Designing a minibinder for a STAS domain

The target is a STAS domain-containing protein from Betaproteobacteria. Its binding site is mostly helical, with hydrophobic side chains lying among small polar residues and charged ones. The binder is a 65-residue minibinder that lays two helices across it.

The target sequence is MINFNKSQWNLSGDLTIEKIPTIIELIKKQKTDKKTIIDFSKVTSIDTSTLSLIFELQREAKKNQSHFTFKNLPKNLNSLAKLYGVEDLISSLH

The starting binder is SKEERKEIRQAIKNQEKDLKGFRKMLKKAKKSGKPSMKLRIEILEEAIEQSMELIAALRAKLAAA

The two are predicted to dock like this:
């Protein structure tokens, strides 16, 4: 799930296909500051659909001329990004 | 290598499963007919397009390996 605390958004629990569209909906309704930290520290589960959230955050950053910084990114999400050839997307948002 | 090809094939299978899931969710959202589903439909259509692009890229990588 996602908790919006000003310029720090805290993700928690399952970030899997069943939750991803809802999380993206909430993000699209949220006002964005120029710089926002996305904290993954309480995330317990990911799957390949979790990358759809990362792609959406990149699109939102471009649209709003803003920047997201990822903290505590799960190691298996990094592994997925590498396998899909999109690891630059994650590192460029750092 | 054989290991790299196996990983790519598994990634394709996983992404195809995600694509089916997103398509099922999209069908359900459209069937509801609610105006409140407009944003959800847009999100799911984008996720489907992205998933199809990833599958195509992975298949090209597999063919080159």
């Amino acid at each position: 799930m996602i908790n919006f605390n000003k310029s720090q958004w805290n993700l928690s629990g399952d970030l899997t296909i069943e939750k991803i569209p809802t999380i993206i909906e909430l993000i699209k309704k949220q006002k964005t500051d120029k710089k926002t930290i996305i904290d993954f520290s309480k995330v317990t589960s990911i799957d390949t659909s979790t990358l759809s959230l990362i792609f959406e955050l990149q699109r939102e950053a471009k649209k709003n001329q803003s920047h997201f910084t990822f903290k505590n990114l799960p190691k298996n999400l990094n592994s997925l990004a590498k396998l899909y050839g999109v690891e630059d997307l994650i590192s460029s948002l750092h | 290598s054989k290991e790299e090809r196996k990983e790519i094939r598994q990634a394709i299978k996983n992404q195809e499963k995600d694509l089916k899931g997103f398509r099922k969710m999209l069908k359900k959202a459209k069937k509801s007919g609610k105006p409140s589903m407009k944003l959800r439909i847009e999100i799911l259509e984008e996720a489907i397009e992205q998933s199809m692009e990833l599958i195509a890229a992975l298949r090209a990588k597999l063919a080159a390996a």

All structures and outcomes here are computed, and none has been checked by experiment.

At the start, the binder's first helix runs past target Ile17, Thr48, Ser49 and Tyr84. Its second crosses Pro21, Ile24 and Phe55 before also reaching Tyr84. Mutations are always in the binder, and each variant is built on, and compared with, the best design so far.

With Ala47Leu, Ala57Ile and Lys61Arg, the binder is predicted to bind much more tightly. Ala47 had no lasting contact, whereas leucine reaches target Ile20, Pro21, Ile24 and Ser52, plausibly filling a mostly hydrophobic gap. Ile57 only grazes Tyr84. Arg61 keeps lysine's hydrogen bond to the backbone of target Leu83 and also rests against Leu83, Tyr84 and Gly85. The mutations share the credit, and all are carried forward.

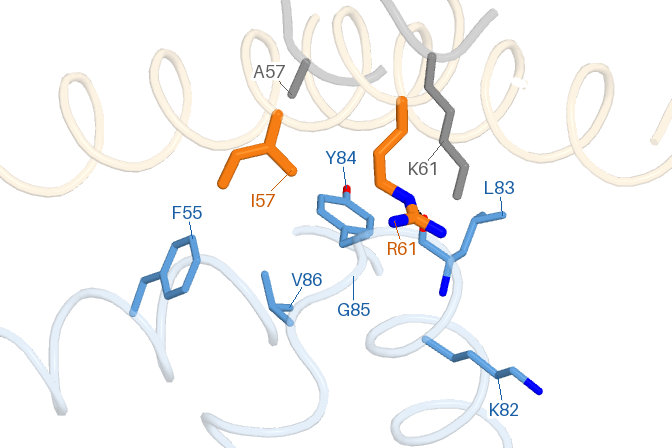
Lys61Arg and Ala57Ile near target Phe55, Leu83 and Tyr84, with old side chains in gray, new ones in orange and target residues in blue. Each close-up shows one of several predicted models, with close polar atoms joined by dashes; the text goes by what most predictions agree on, which may be fewer bonds.

The predicted effect of Ala11Arg and Leu47Ile is that binding gets much weaker. Ala11 sat against target Tyr84, where arginine may be too large, and isoleucine branches closer to the backbone than leucine, which may spoil the fit near Ile20 and Ile24. These are guesses, since the variant cannot be placed reliably on the target. It is dropped.

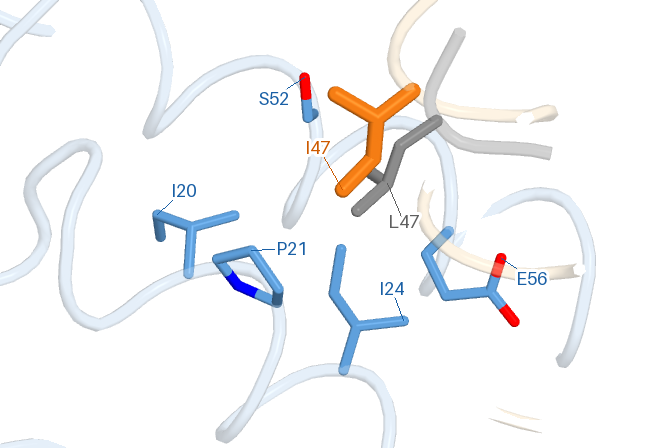
Leu47Ile beside target Ile20, Pro21, Ile24 and Ser52.

Leu19Ala and Ile43Val together are predicted to benefit binding. Position 19 makes no regular contact either way, and Val43 touches the same target residues as isoleucine did: Pro21, Ile24, Glu25 and Lys28. Nearby, binder Phe22 now meets Pro21 and Glu42 forms a salt bridge with Lys28, though some other contacts go. Smaller side chains may let the helices settle better. This becomes the best design so far.

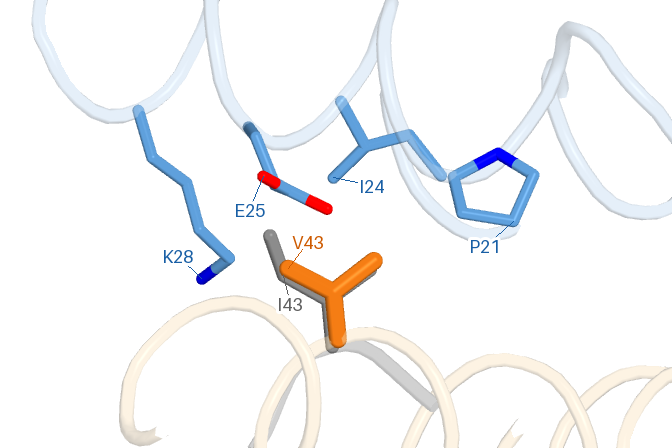
Ile43Val among target Pro21, Ile24, Glu25 and Lys28.

Adding Leu47Phe and Glu49Arg is expected to make binding weaker. Phenylalanine keeps leucine's partners and extends to target Leu53 and Glu56, but a wider reach need not mean a better fit. Arg49 gives up glutamate's salt bridge with target Arg59, swapping a complementary charge for a matching one. Either mutation could be responsible, and neither is kept.

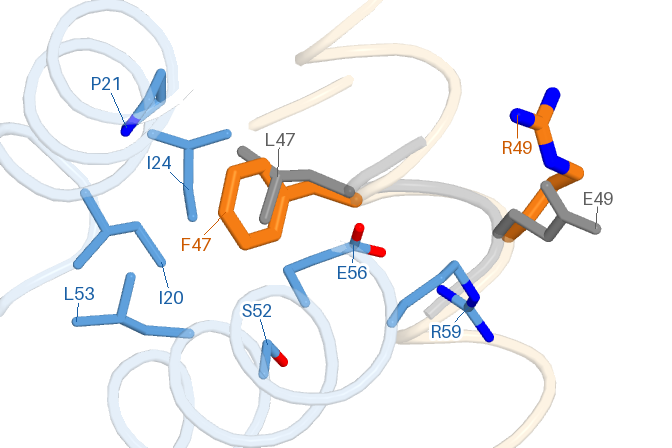
Leu47Phe and Glu49Arg with target Ile20, Ile24, Glu56 and Arg59.

Once Glu4Ser, Leu47Met and Leu54Phe are in place, predicted binding is about as before. Glu4 only brushed target Leu83, so serine has little to lose. Met47 holds Ile24 and reaches Glu56 but leaves Ile20, Pro21 and Ser52. Phe54 covers the same patch as leucine: Leu51, Ser52, Phe55 and Tyr84. Both positions seem to allow some hydrophobic alternatives, but the best design so far stands.

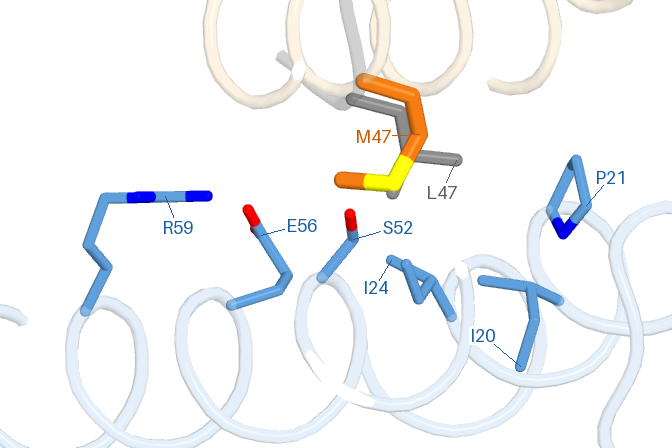
Leu47Met near target Ile20, Pro21, Ile24 and Glu56.

With Asn14Gly, Gln15Phe and Leu44Glu, the modelled binder holds the target far less tightly. Gln15 made hydrogen bonds with target Ser52 and Tyr84; phenylalanine touches Thr48, Leu51 and Tyr84 but cannot replace those bonds. Gly14 trades side-chain contact with Thr48 for a backbone hydrogen bond, and glycine tends to destabilize helices. Glu44 puts a charge against nonpolar Pro21. All are plausible costs, and the variant is discarded.

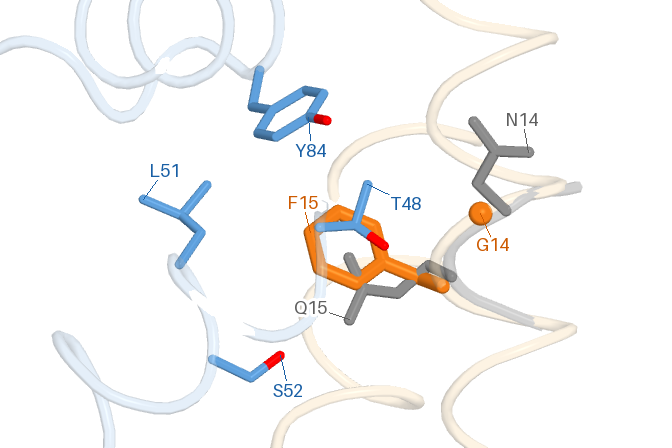
Gln15Phe and Asn14Gly beside target Thr48, Leu51, Ser52 and Tyr84.

The expected effect of Asp18Gln, Leu54Gly and Arg61Asn is that binding weakens. Gln18 removes a negative charge near target Asp47 and keeps the hydrogen bond to Ser49's backbone, but loses the one to Thr48. Gly54 abandons almost all of leucine's patch around Phe55, probably leaving a hollow. Asn61 still bonds to the Leu83 backbone but no longer lies along Tyr84 and Gly85. None is carried forward.

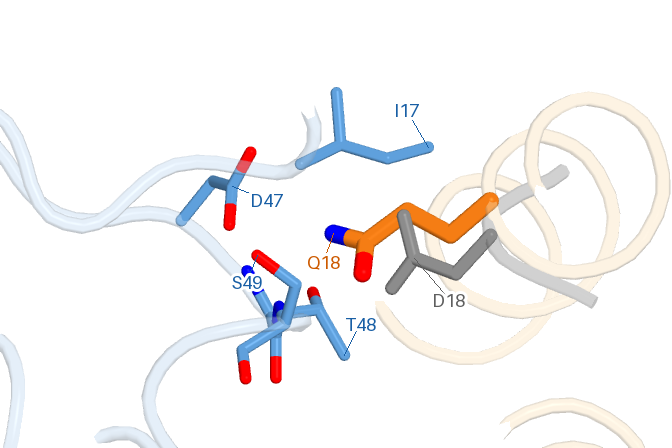
Asp18Gln near target Ile17, Asp47, Thr48 and Ser49.

Glu42Asp, Val43Arg and Leu58Trp are predicted to be very detrimental to binding. The binder takes a different pose: position 43 moves from around target Pro21 and Ile24 to Leu83 and Tyr84, while position 58 travels the opposite way. Asp42 loses the salt bridge with Lys28. The larger side chains may not fit the original arrangement, and the variant is set aside.

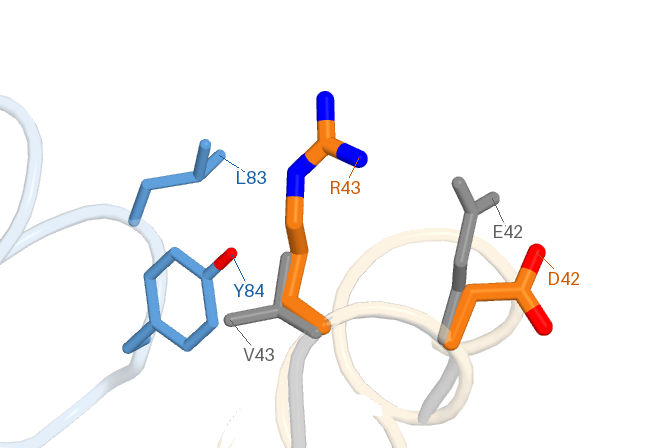
Val43Arg and Glu42Asp with target Leu83 and Tyr84, the old binder laid onto the new pose.

Introducing Asn14His, Gln50Glu and Arg61Gln is expected to weaken binding. His14 touches target Thr48 as asparagine did. Gln50 hydrogen-bonded to Glu56, whereas glutamate brings a like charge beside it, which may offset a new salt bridge with Arg59. Gln61 moves its hydrogen bond from the backbone of Leu83 to that of Tyr84 and loses Gly85. These mutations are not kept.

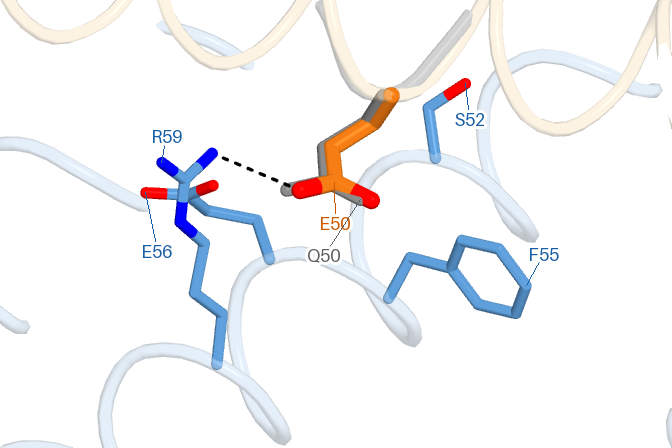
Gln50Glu among target Phe55, Glu56 and Arg59.

After Glu4Asp, Asp18Glu and Glu46Phe, the binder is predicted to bind much more loosely. Asp4 loses a marginal contact with target Leu83. Glu18 keeps aspartate's hydrogen bonds and stays near Asp47. Phe46 gives up a salt bridge with Lys28 and sets a nonpolar ring against charged Glu56 and Arg59. Binder residues 7, 8 and 11 also lose touch with Leu83 or Tyr84, suggesting that the longer Glu18 may nudge the first helix. The variant is dropped.

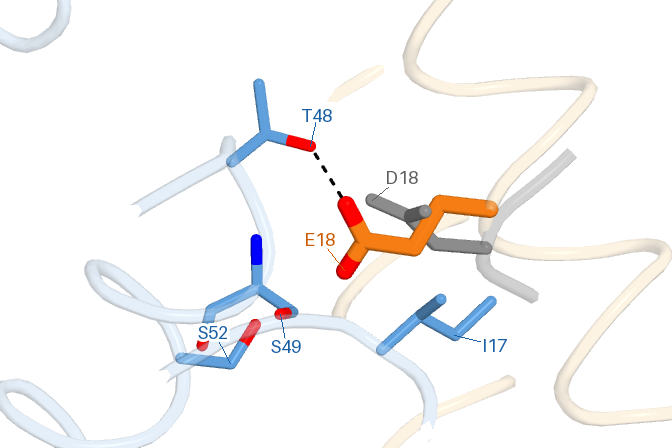
Asp18Glu beside target Ile17, Thr48 and Ser49.

With Ala11Tyr and Glu46Arg, the binder appears, in the prediction, to bind less tightly. Tyr11 reaches target Thr48, Leu80 and Leu83 but loses alanine's contact with Tyr84, perhaps because the ring needs more room. Arg46 forms a salt bridge with Glu56 at the price of the one with Lys28, and approaches positive Arg59. Binder Glu42 loses its bridge to Lys28 too. The best design so far is unchanged.

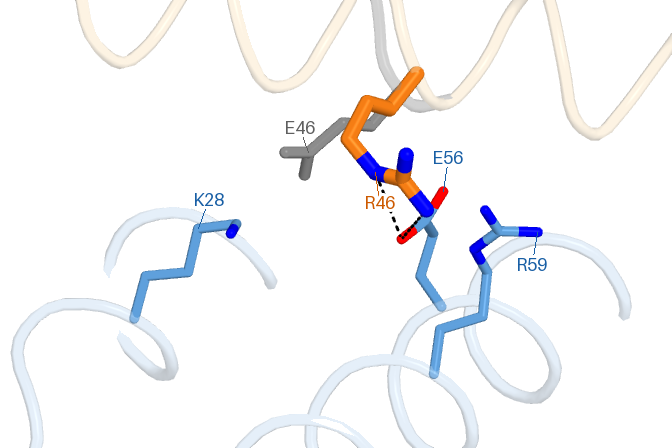
Glu46Arg among target Lys28, Glu56 and Arg59.

The computed result of Gln15Ile and Leu39Ala is a large loss of binding. Ile15 still touches target Tyr84 but loses Thr48 and the hydrogen bonds to Ser52 and Tyr84. Leu39 lay along Glu25 and Lys29, whose carbon stems offer nonpolar surface, while alanine scarcely reaches Glu25. Both helices give something up, and neither mutation is kept.

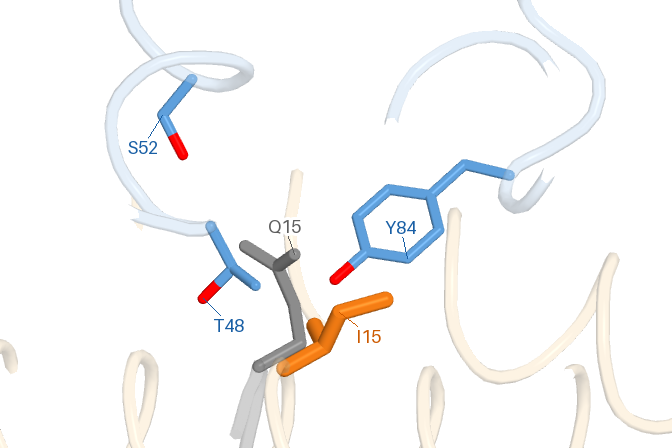
Gln15Ile near target Thr48, Ser52 and Tyr84.

Gln15Arg, Arg40Gln and Leu54Phe are predicted to harm binding considerably. Arg15 preserves the hydrogen bonds to target Ser52 and Tyr84, so those alone do not guarantee a good result. Gln40 loses the salt bridge with Glu25. Phe54, which earlier covered leucine's whole patch, now meets only Phe55, hinting that the bulky pair at 15 and 54 fits poorly around Tyr84. The variant is discarded.

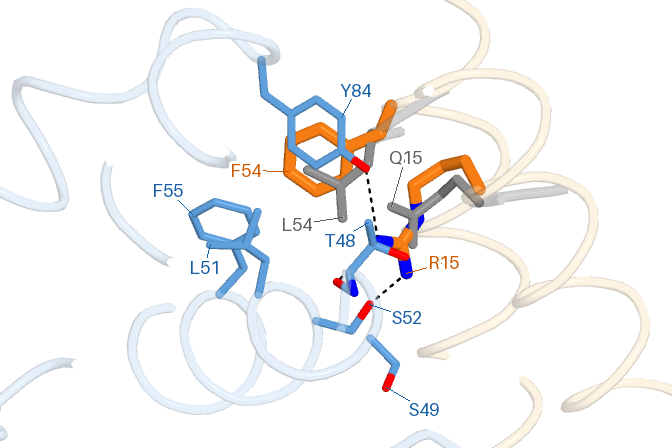
Gln15Arg and Leu54Phe with target Thr48, Ser52, Phe55 and Tyr84.

Adding Gln15Val, Leu54Ile and Arg61Leu is expected to loosen binding. Val15 cannot make glutamine's hydrogen bonds and only skims target Thr48. Ile54 keeps Phe55 and Tyr84 but loses Leu51 and Ser52. Leu61 drops the bond to the Leu83 backbone and makes only glancing contact. The combined retreat around Tyr84 may explain the result, and nothing is carried forward.

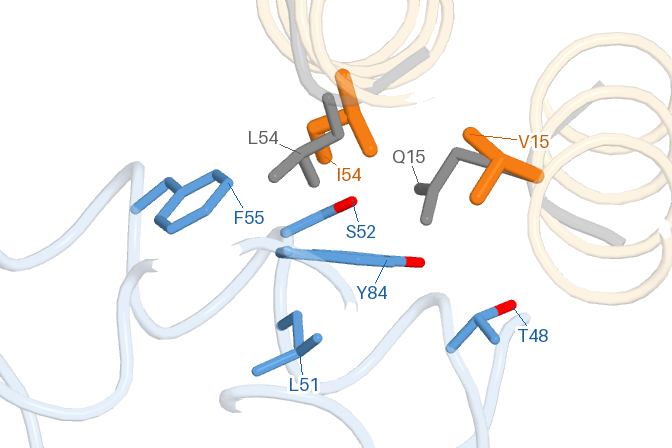
Leu54Ile and Gln15Val near target Thr48, Leu51, Phe55 and Tyr84.

Once Ile8Leu, Lys31Ala and Gln50Ile are introduced, the binder is expected to bind more tightly. Leu8 meets target Leu83 as isoleucine did, and position 31 stays off the interface. Ile50 gives up glutamine's hydrogen bond to Glu56 but nestles against Ser52 and Arg59 as well as Phe55 and Glu56. Broader nonpolar cover beside Phe55 is a plausible reason, although no variant isolates it. This is now the best design so far.

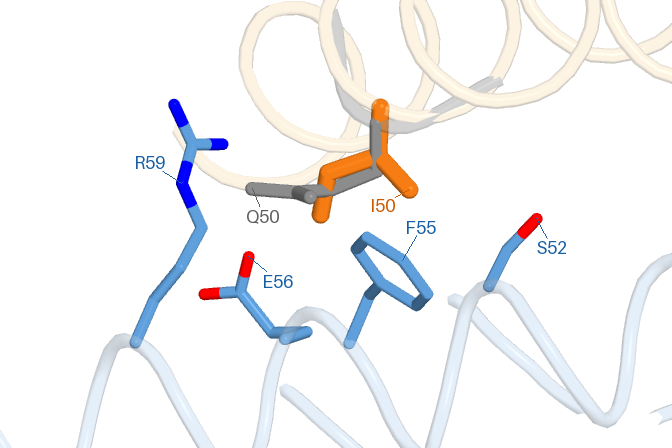
Gln50Ile against target Ser52, Phe55, Glu56 and Arg59.

With Gln15His, Phe22Met and Leu58Phe, computed binding is far weaker. His15 keeps the hydrogen bond to the backbone of target Thr48 but loses Tyr84 entirely. Met22 holds Ile17 and lets go of Pro21, while Phe58 touches Tyr84 as leucine did. Binder Asp18 also loses its hydrogen bonds to Thr48 and Ser49, so the first helix may be less well seated. The variant is dropped.

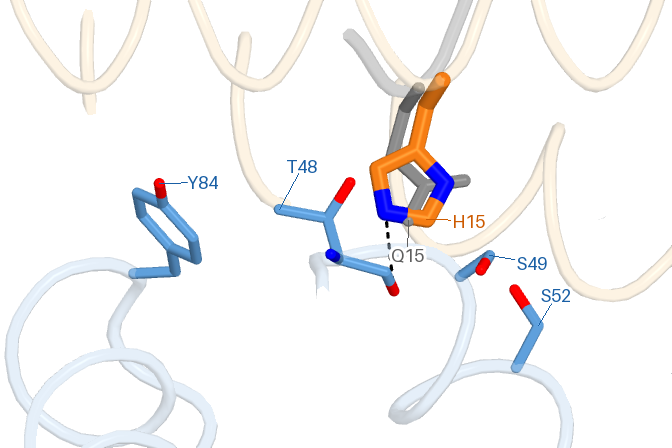
Gln15His beside target Thr48, Ser49 and Tyr84.

The predicted effect of Lys6Arg, Gln15Glu and Glu46Arg is that binding stays about the same. Position 6 remains clear of the target. Glu15 loses Thr48 but keeps the hydrogen bond to Tyr84 with a side chain shaped like glutamine's. Arg46 again exchanges a salt bridge with Lys28 for one with Glu56. Its apparent tolerance here suggests that Tyr11 was the greater problem earlier, though the backgrounds differ. The best design so far stands.

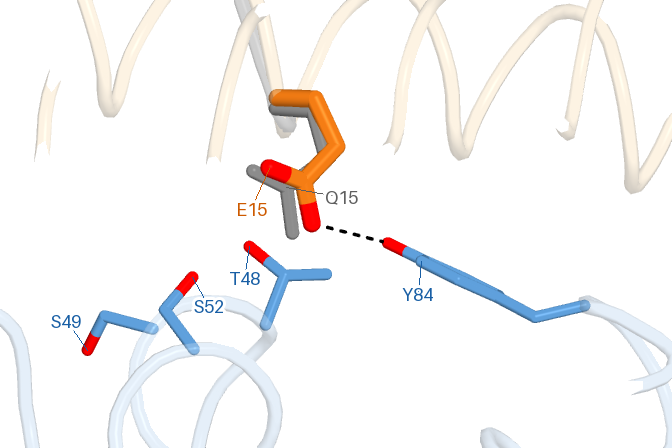
Gln15Glu near target Thr48, Ser52 and Tyr84.

Asp18Thr, Ala19Arg and Arg61Leu are expected to be roughly neutral for binding. Thr18 still touches target Ser49 but loses aspartate's hydrogen bonds, perhaps compensated by removing the charge near Asp47. Arg19 has no lasting contact. Leu61 rests on Tyr84 without bonding to the Leu83 backbone, so that bond seems dispensable here. The variant is not taken forward.

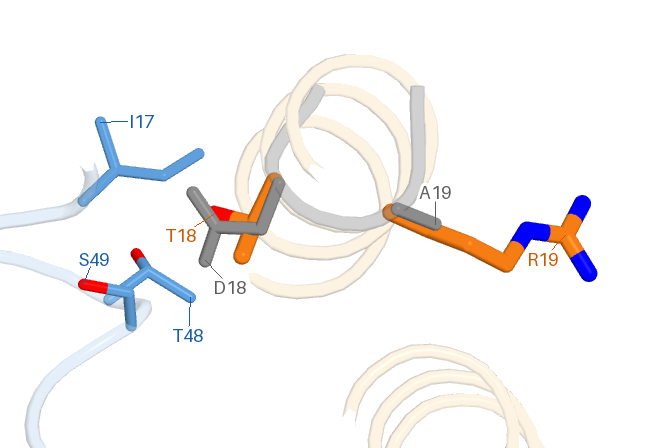
Asp18Thr and Ala19Arg with target Ile17, Thr48 and Ser49.

Adding Ala11Val and Arg40Ser makes little difference to predicted binding. Valine keeps alanine's contact with target Tyr84 and adds Thr48 and Leu83, suggesting room for a modest enlargement. Ser40 replaces the salt bridge to Glu25 with a hydrogen bond. Neither mutation is kept.

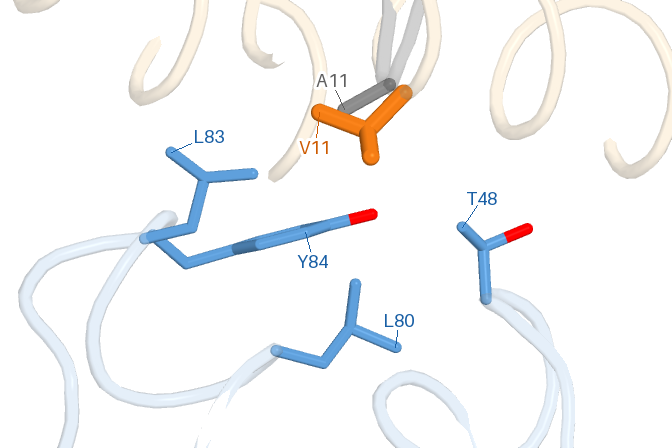
Ala11Val among target Thr48, Leu83 and Tyr84.

The best design overall carries Ile8Leu, Leu19Ala, Lys31Ala, Ile43Val, Ala47Leu, Gln50Ile, Ala57Ile and Lys61Arg. It is predicted to bind much more tightly than the start, with a confidently modelled interface.

Its sequence is SKEERKELRQAIKNQEKDAKGFRKMLKKAKASGKPSMKLRIEVLEELIEISMELIAILRARLAAA

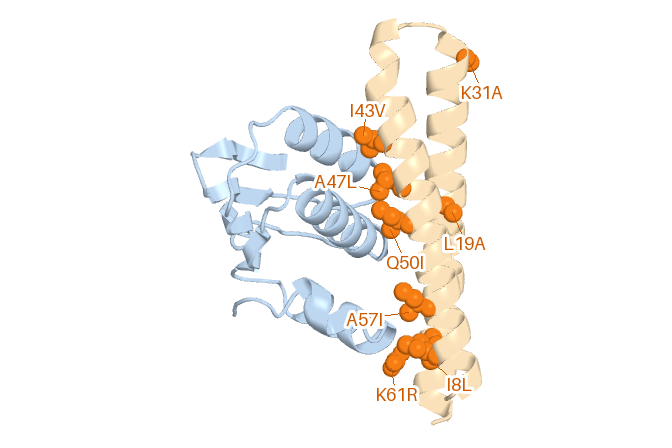
The final complex, with the target in pale blue, the binder in pale orange and side chains that differ from the start as orange spheres.

Because the mutations came in groups, the lessons for single positions are inferences. The predictions favor a hydrophobic stripe of moderate size along the binder's second helix. Val43 and Leu47 cover target Pro21 and Ile24, Ile50, Leu54 and Ile57 gather around Phe55, and Leu58 meets Tyr84. Arg61 extends the contact to Gly85, though its backbone hydrogen bond appears optional.

On the first helix, the predictions favor a small residue at binder position 11 and glutamine at 15, hydrogen-bonded to target Tyr84. Glutamate is the only replacement at 15 seen without a predicted loss. Phe22 covers target Ile17 and Pro21, and position 18 seems to suit a short polar side chain beside Ser49. At the edge, binder Glu42 and Glu49 complement target Lys28 and Arg59, while positions 40 and 46 allow some polar alternatives.

The predictions argue against bulk at binder positions 11, 43 and 58, nonpolar residues at 15 and 46, glycine at 54, and a negative charge at 50 beside target Glu56. Above all, they favor well-fitted nonpolar contact from Ile24 to Phe55, with a polar partner for Tyr84.